User: The target is a VRR-NUC domain-containing protein from an unclassified Pedobacter, possibly just one domain of it.

Its sequence: MEFRDQSEVAIQSKAYVNLWNNRPDLRGRVFAINNNSQNSIKGALNKSMGVLPGVADMAFILNNGGILWIEWKTPTGSQSKQQIEWEKTITQLGHTYVIVHSEQEFLLVIDQYNA

The starting antibody Fv: VH: QVQLQQSGAELVKPGASVKLSCKASGYTFTKFYMYWVKQRPGQGLEWIGEIYPKNGNTNFNEKFKSKATLTVDKSSSTAYMQLSSLTSEDSAVYYCTRFSDSGYWGQGTLVTVSA VL: DIQMTQSPASLSVSVGETVTITCRASENVGYFLAWYQQKQGKSPQLLVYAVSFLADGVPSRFSGSGSGTQYSLKINSLQSEDFGSYYCQHNGYYSATFGGGTKLEIK

Where is the site?

Advisor: It is mostly helical, running from target Gln6 to Arg27, with Glu103 nearby. Antibody residues carry H: or L: and are numbered sequentially along each chain; unprefixed residues are the target's. All structures and binding outcomes here are computed, not measured.

User: What do L:F32W and L:Y49F do together? L:Phe32 packs against Val17 and Trp20, while L:Tyr49 lies on Lys14, Val17 and Asn18 and hydrogen-bonds to Asn21.

Advisor: Predicted affinity increases, and this variant becomes the reference. L:Trp32 additionally reaches Tyr16, and L:Phe49 keeps its packing without the hydrogen bond. Backbone hydrogen bonds form from H:Phe99 to Asn21 and L:Tyr93 to Trp20, while one from L:Asn91 disappears. The larger indole may cover the hydrophobic patch better, but neither mutation is isolated.

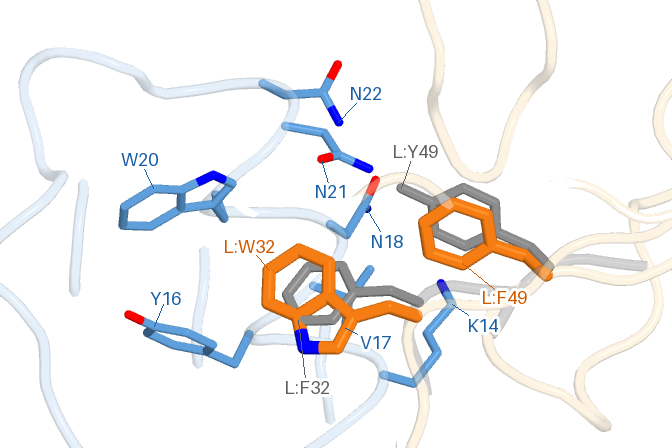
L:F32W and L:Y49F near Tyr16, Val17, Trp20 and Asn21, with old side chains gray, new ones orange and target residues blue. Only one of the repeated predictions is pictured each time, with dashes for its possible hydrogen bonds; the discussion ignores those that don't recur across predictions.

User: And H:F32Y, where the phenylalanine rests against Asn22?

Advisor: The modelled interaction is essentially unchanged, so the reference stays. Tyrosine makes the same contact, and its hydroxyl apparently adds little.

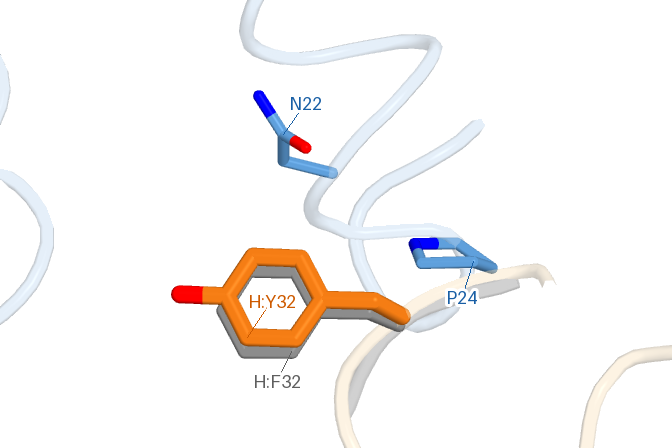
H:F32Y beside Asn22 and Pro24.

User: In the reference, L:Asn91 hydrogen-bonds to Asn21. What about L:N91L?

Advisor: Predicted affinity holds about level, and the mutation is not kept. Leucine packs against Asn21 instead, perhaps compensating for the lost bond.

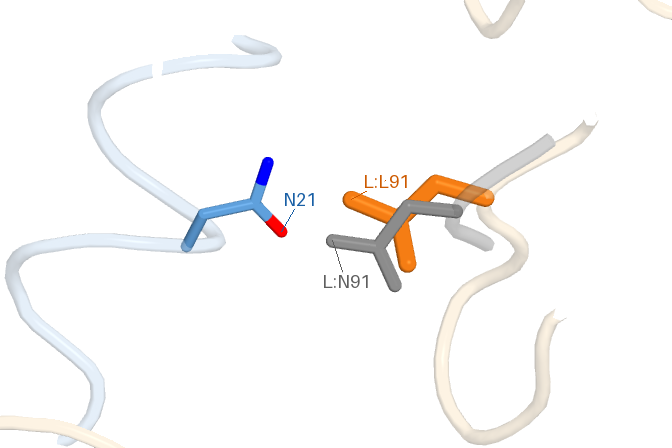
L:N91L beside Asn21.

User: L:Tyr31 contacts Ala10 and Ser13, and L:Tyr94 contacts Trp20. What happens with L:Y31P plus L:Y94V?

Advisor: This variant is predicted to bind far more weakly and is dropped. It cannot be placed reliably on the target. Losing two aromatic rings could explain that, as could proline's backbone constraint, but the pair cannot show which matters.

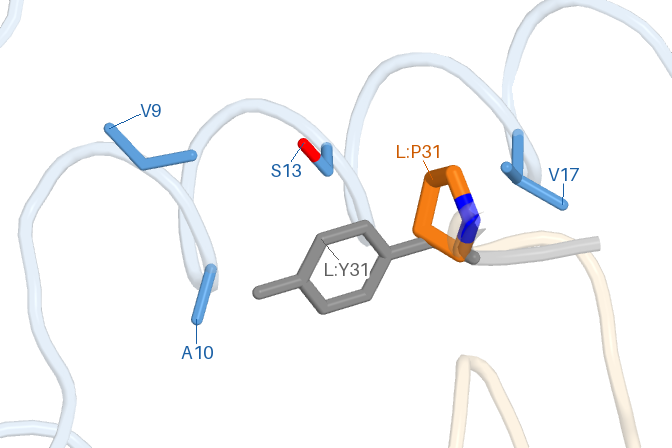
L:Y31P laid onto the earlier design's pose, near Val9, Ala10, Ser13 and Val17.

User: What about L:Y31A alone, at that same contact with Ala10 and Ser13?

Advisor: Predicted affinity decreases sharply, so L:Tyr31 stays. Alanine still touches Ser13 but loses Ala10. A broad ring probably covers these small helix residues in a way a methyl group cannot.

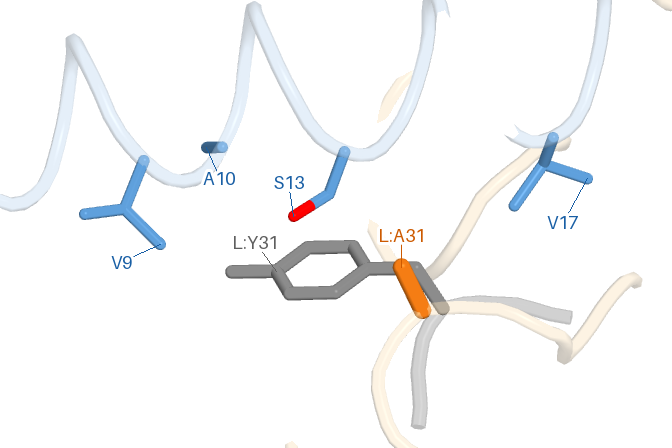
L:Y31A near Val9, Ala10, Ser13 and Val17.

User: H:Tyr35 only grazes Asn21 and Arg27 in the reference. How does H:Y35S fare?

Advisor: The modelled interaction gets stronger, making this the new reference. Serine has no consistent target contact, and the H:Phe99 backbone bond to Asn21 goes. The contacts don't explain the gain, though removing a bulky, little-used ring might ease crowding.

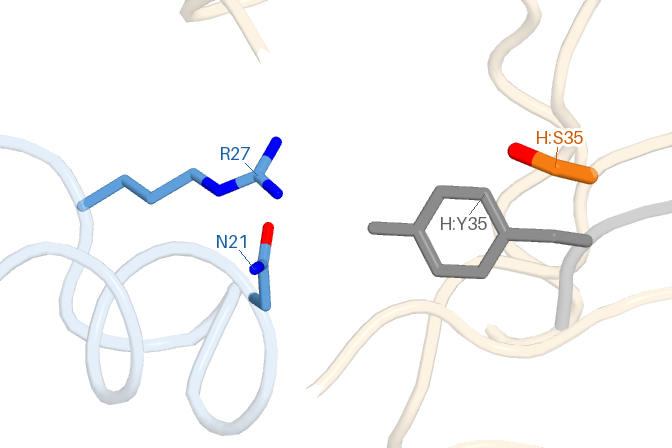
H:Y35S near Asn21 and Arg27.

User: And L:Y94V by itself, replacing the tyrosine against Trp20?

Advisor: It is expected to reduce affinity greatly and is discarded. No reliable binding arrangement emerges. Valine is hydrophobic but short, which suggests that Trp20 needs a larger partner here.

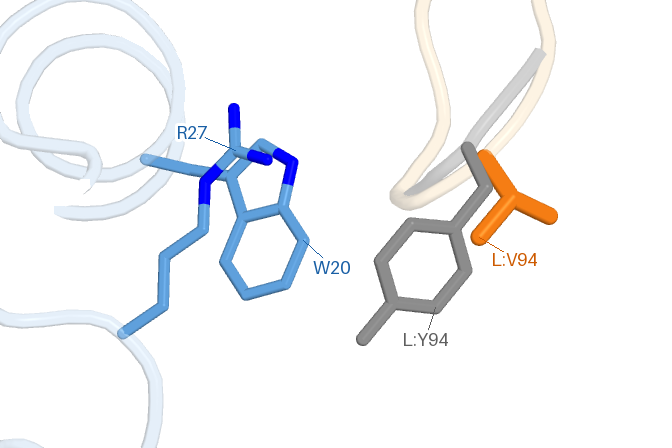
L:Y94V laid onto the earlier design's pose, near Trp20 and Arg27.

User: L:Phe53 sits against Ala10, Ile11 and Lys14. What does L:F53S do?

Advisor: Predicted binding is about the same, and the reference stands. Serine only brushes Lys14, which now meets L:Tyr31 and hydrogen-bonds to L:Ser52. H:Asp101 loses its packing and salt bridge with Lys14 and its backbone bond to Asn18, but gains a hydrogen bond to Asn22. These exchanges may roughly cancel.

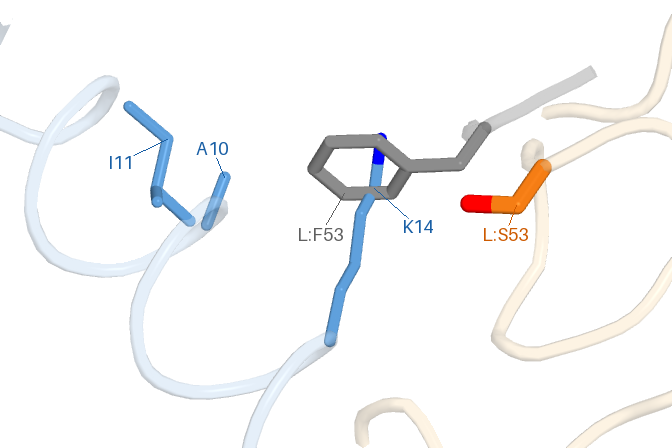
L:F53S near Ala10, Ile11 and Lys14.

User: What about H:Y52V, where the tyrosine lies against Pro24?

Advisor: The modelled interaction gets weaker, so the tyrosine remains. Valine still touches Pro24, but H:Tyr33 trades Pro24 and Arg27 for Asn21, and H:Lys31 approaches the similarly charged Arg23. The H:Phe99 backbone bond to Asn21 returns. Aromatic rings stack well on proline, and this one may also hold its neighbors in position.

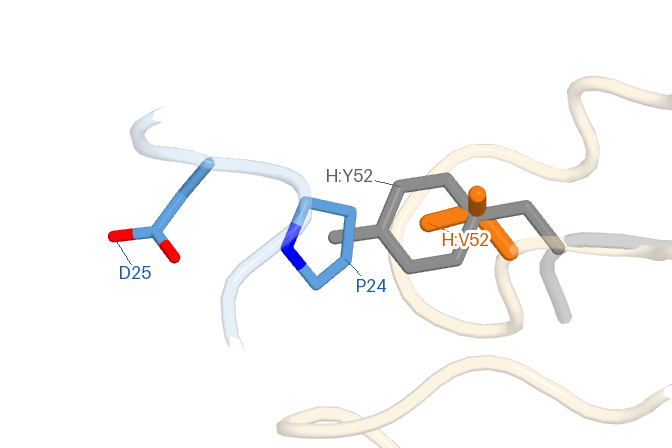
H:Y52V beside Pro24 and Asp25.

User: How does L:Y94N go, putting an amide in place of the ring on Trp20?

Advisor: Predicted affinity falls steeply, and the variant is set aside with its placement on the target uncertain. Small polar and small hydrophobic replacements both fare badly, pointing to a need for the ring's broad surface.

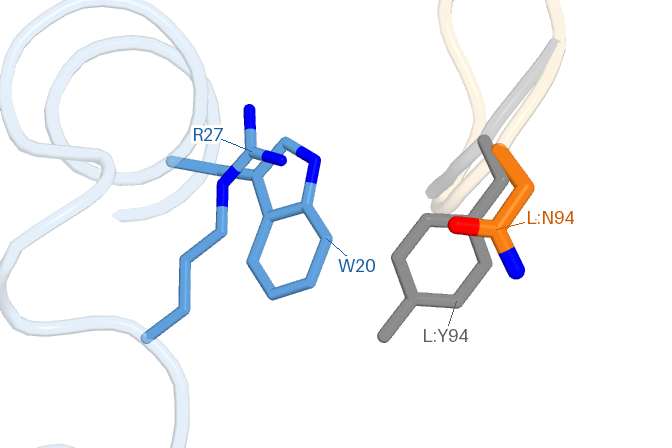
L:Y94N laid onto the earlier design's pose, near Trp20 and Arg27.

User: L:Tyr93 packs on Trp20 and makes a backbone hydrogen bond to it. What about L:Y93F?

Advisor: Little changes in predicted affinity, and the reference is retained. Both contacts persist, so the hydroxyl seems dispensable.

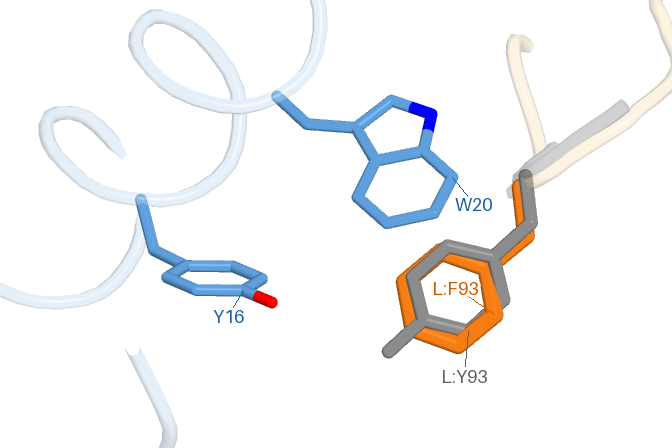
L:Y93F near Tyr16 and Trp20.

User: And L:N91Q, at the asparagine that hydrogen-bonds to Asn21?

Advisor: This variant is predicted to bind more tightly and becomes the reference. Glutamine makes a hydrogen bond to the same partner, so the contacts alone don't account for the gain. Its extra methylene may let the amide meet Asn21 with better geometry.

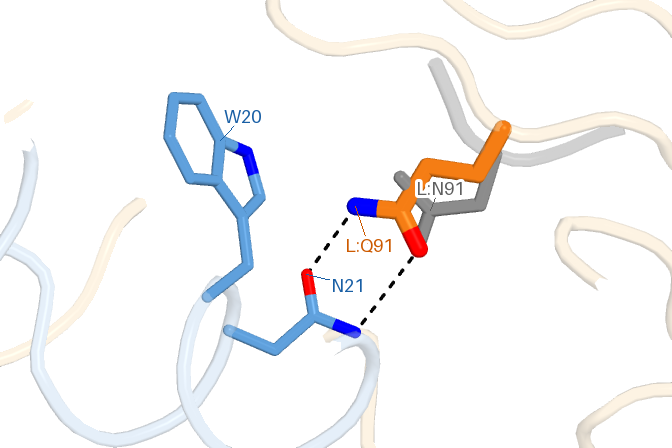
L:N91Q beside Trp20 and Asn21.

User: What if H:Y52E, at the Pro24 contact, is combined with L:Y93F, at the Trp20 contact?

Advisor: The modelled interaction gets much weaker, and neither is kept. Both positions retain their contacts, H:Tyr33 and H:Glu50 gain a hydrogen bond and a salt bridge, respectively, to Arg27, and L:Gln91 packs against Asn21. Since L:Y93F alone was neutral on the previous reference, H:Y52E is the likelier cause. It removes the ring from Pro24 and may bring negative charge near Asp25.

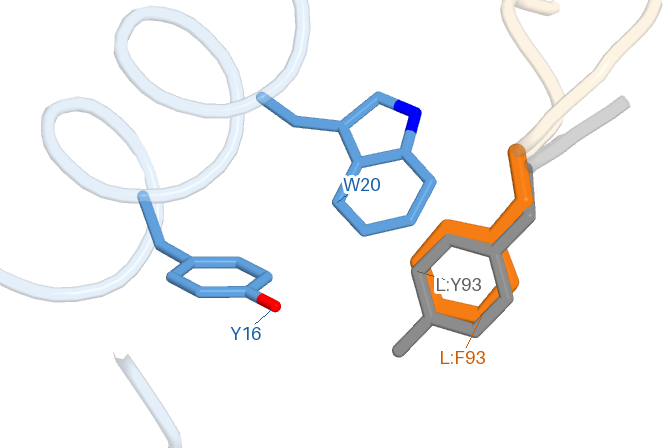
L:Y93F, one of this variant's two mutations, near Tyr16 and Trp20.

User: L:Trp32 covers Tyr16, Val17 and Trp20, and L:Gln91 bonds to Asn21. What comes of L:W32I with L:Q91T?

Advisor: A large drop in affinity is predicted, leaving the reference as it is. No dependable picture of the complex results. Both side chains shrink, plausibly losing hydrophobic coverage and reach toward Asn21, but their effects cannot be separated.

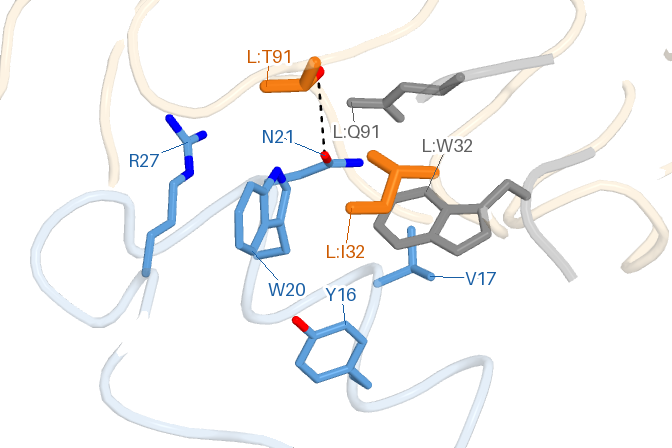
L:W32I and L:Q91T near Tyr16, Val17, Trp20 and Asn21.

User: And H:F32M with L:Y93E, replacing rings that touch Asn22 and Trp20, respectively?

Advisor: Predicted affinity stays about where it was, and the pair is not adopted. Methionine still meets Asn22, and glutamate keeps both the packing and the backbone bond to Trp20. A backbone bond needs no particular side chain, which may explain the tolerance at L:93.

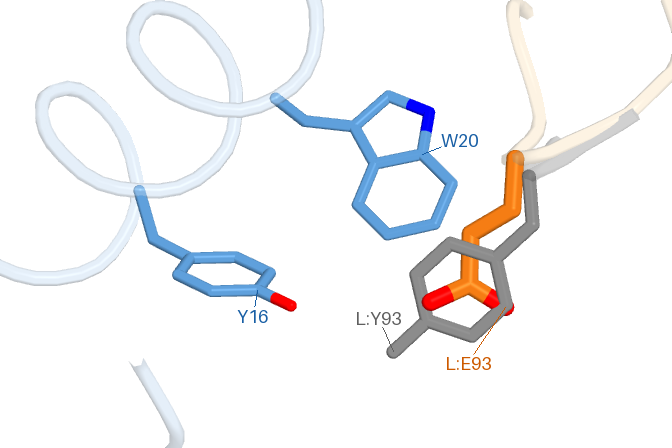
L:Y93E near Tyr16 and Trp20.

User: Which design is best overall?

Advisor: The one carrying L:F32W, L:Y49F, H:Y35S and L:N91Q. It is predicted to bind far more tightly than the start, with a confidently modelled interface.

Its sequence: VH: QVQLQQSGAELVKPGASVKLSCKASGYTFTKFYMSWVKQRPGQGLEWIGEIYPKNGNTNFNEKFKSKATLTVDKSSSTAYMQLSSLTSEDSAVYYCTRFSDSGYWGQGTLVTVSA VL: DIQMTQSPASLSVSVGETVTITCRASENVGYWLAWYQQKQGKSPQLLVFAVSFLADGVPSRFSGSGSGTQYSLKINSLQSEDFGSYYCQHQGYYSATFGGGTKLEIK

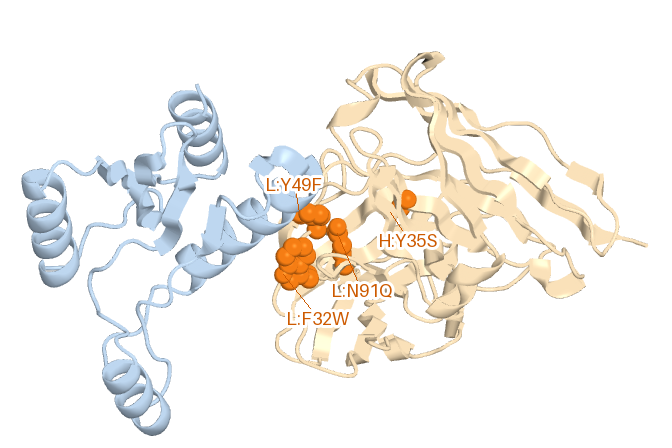
The final complex, with the target pale blue, the antibody pale orange and side chains that differ from the start as orange spheres.

User: What does this target want from a binder?

Advisor: The predictions favor aromatic coverage of its helical surface: L:Tyr31 over Ala10 and Ser13, L:Tyr94 against Trp20, and H:Tyr52 on Pro24. They also favor L:Trp32 across Tyr16, Val17 and Trp20 together with L:Phe49 along Lys14, Val17 and Asn18, though only as a pair. Glutamine suits L:91, facing Asn21, and a small serine suits H:35.

H:Tyr33 on Pro24 and Arg27, and H:Asp101 against Lys14 and Asn18, also contribute contacts, but neither is tested by mutation. H:32, L:53 and L:93 appear tolerant. The predictions argue against shrinking the rings at L:31, L:94 or H:52, placing an acid at H:52, or shortening L:32 and L:91 together.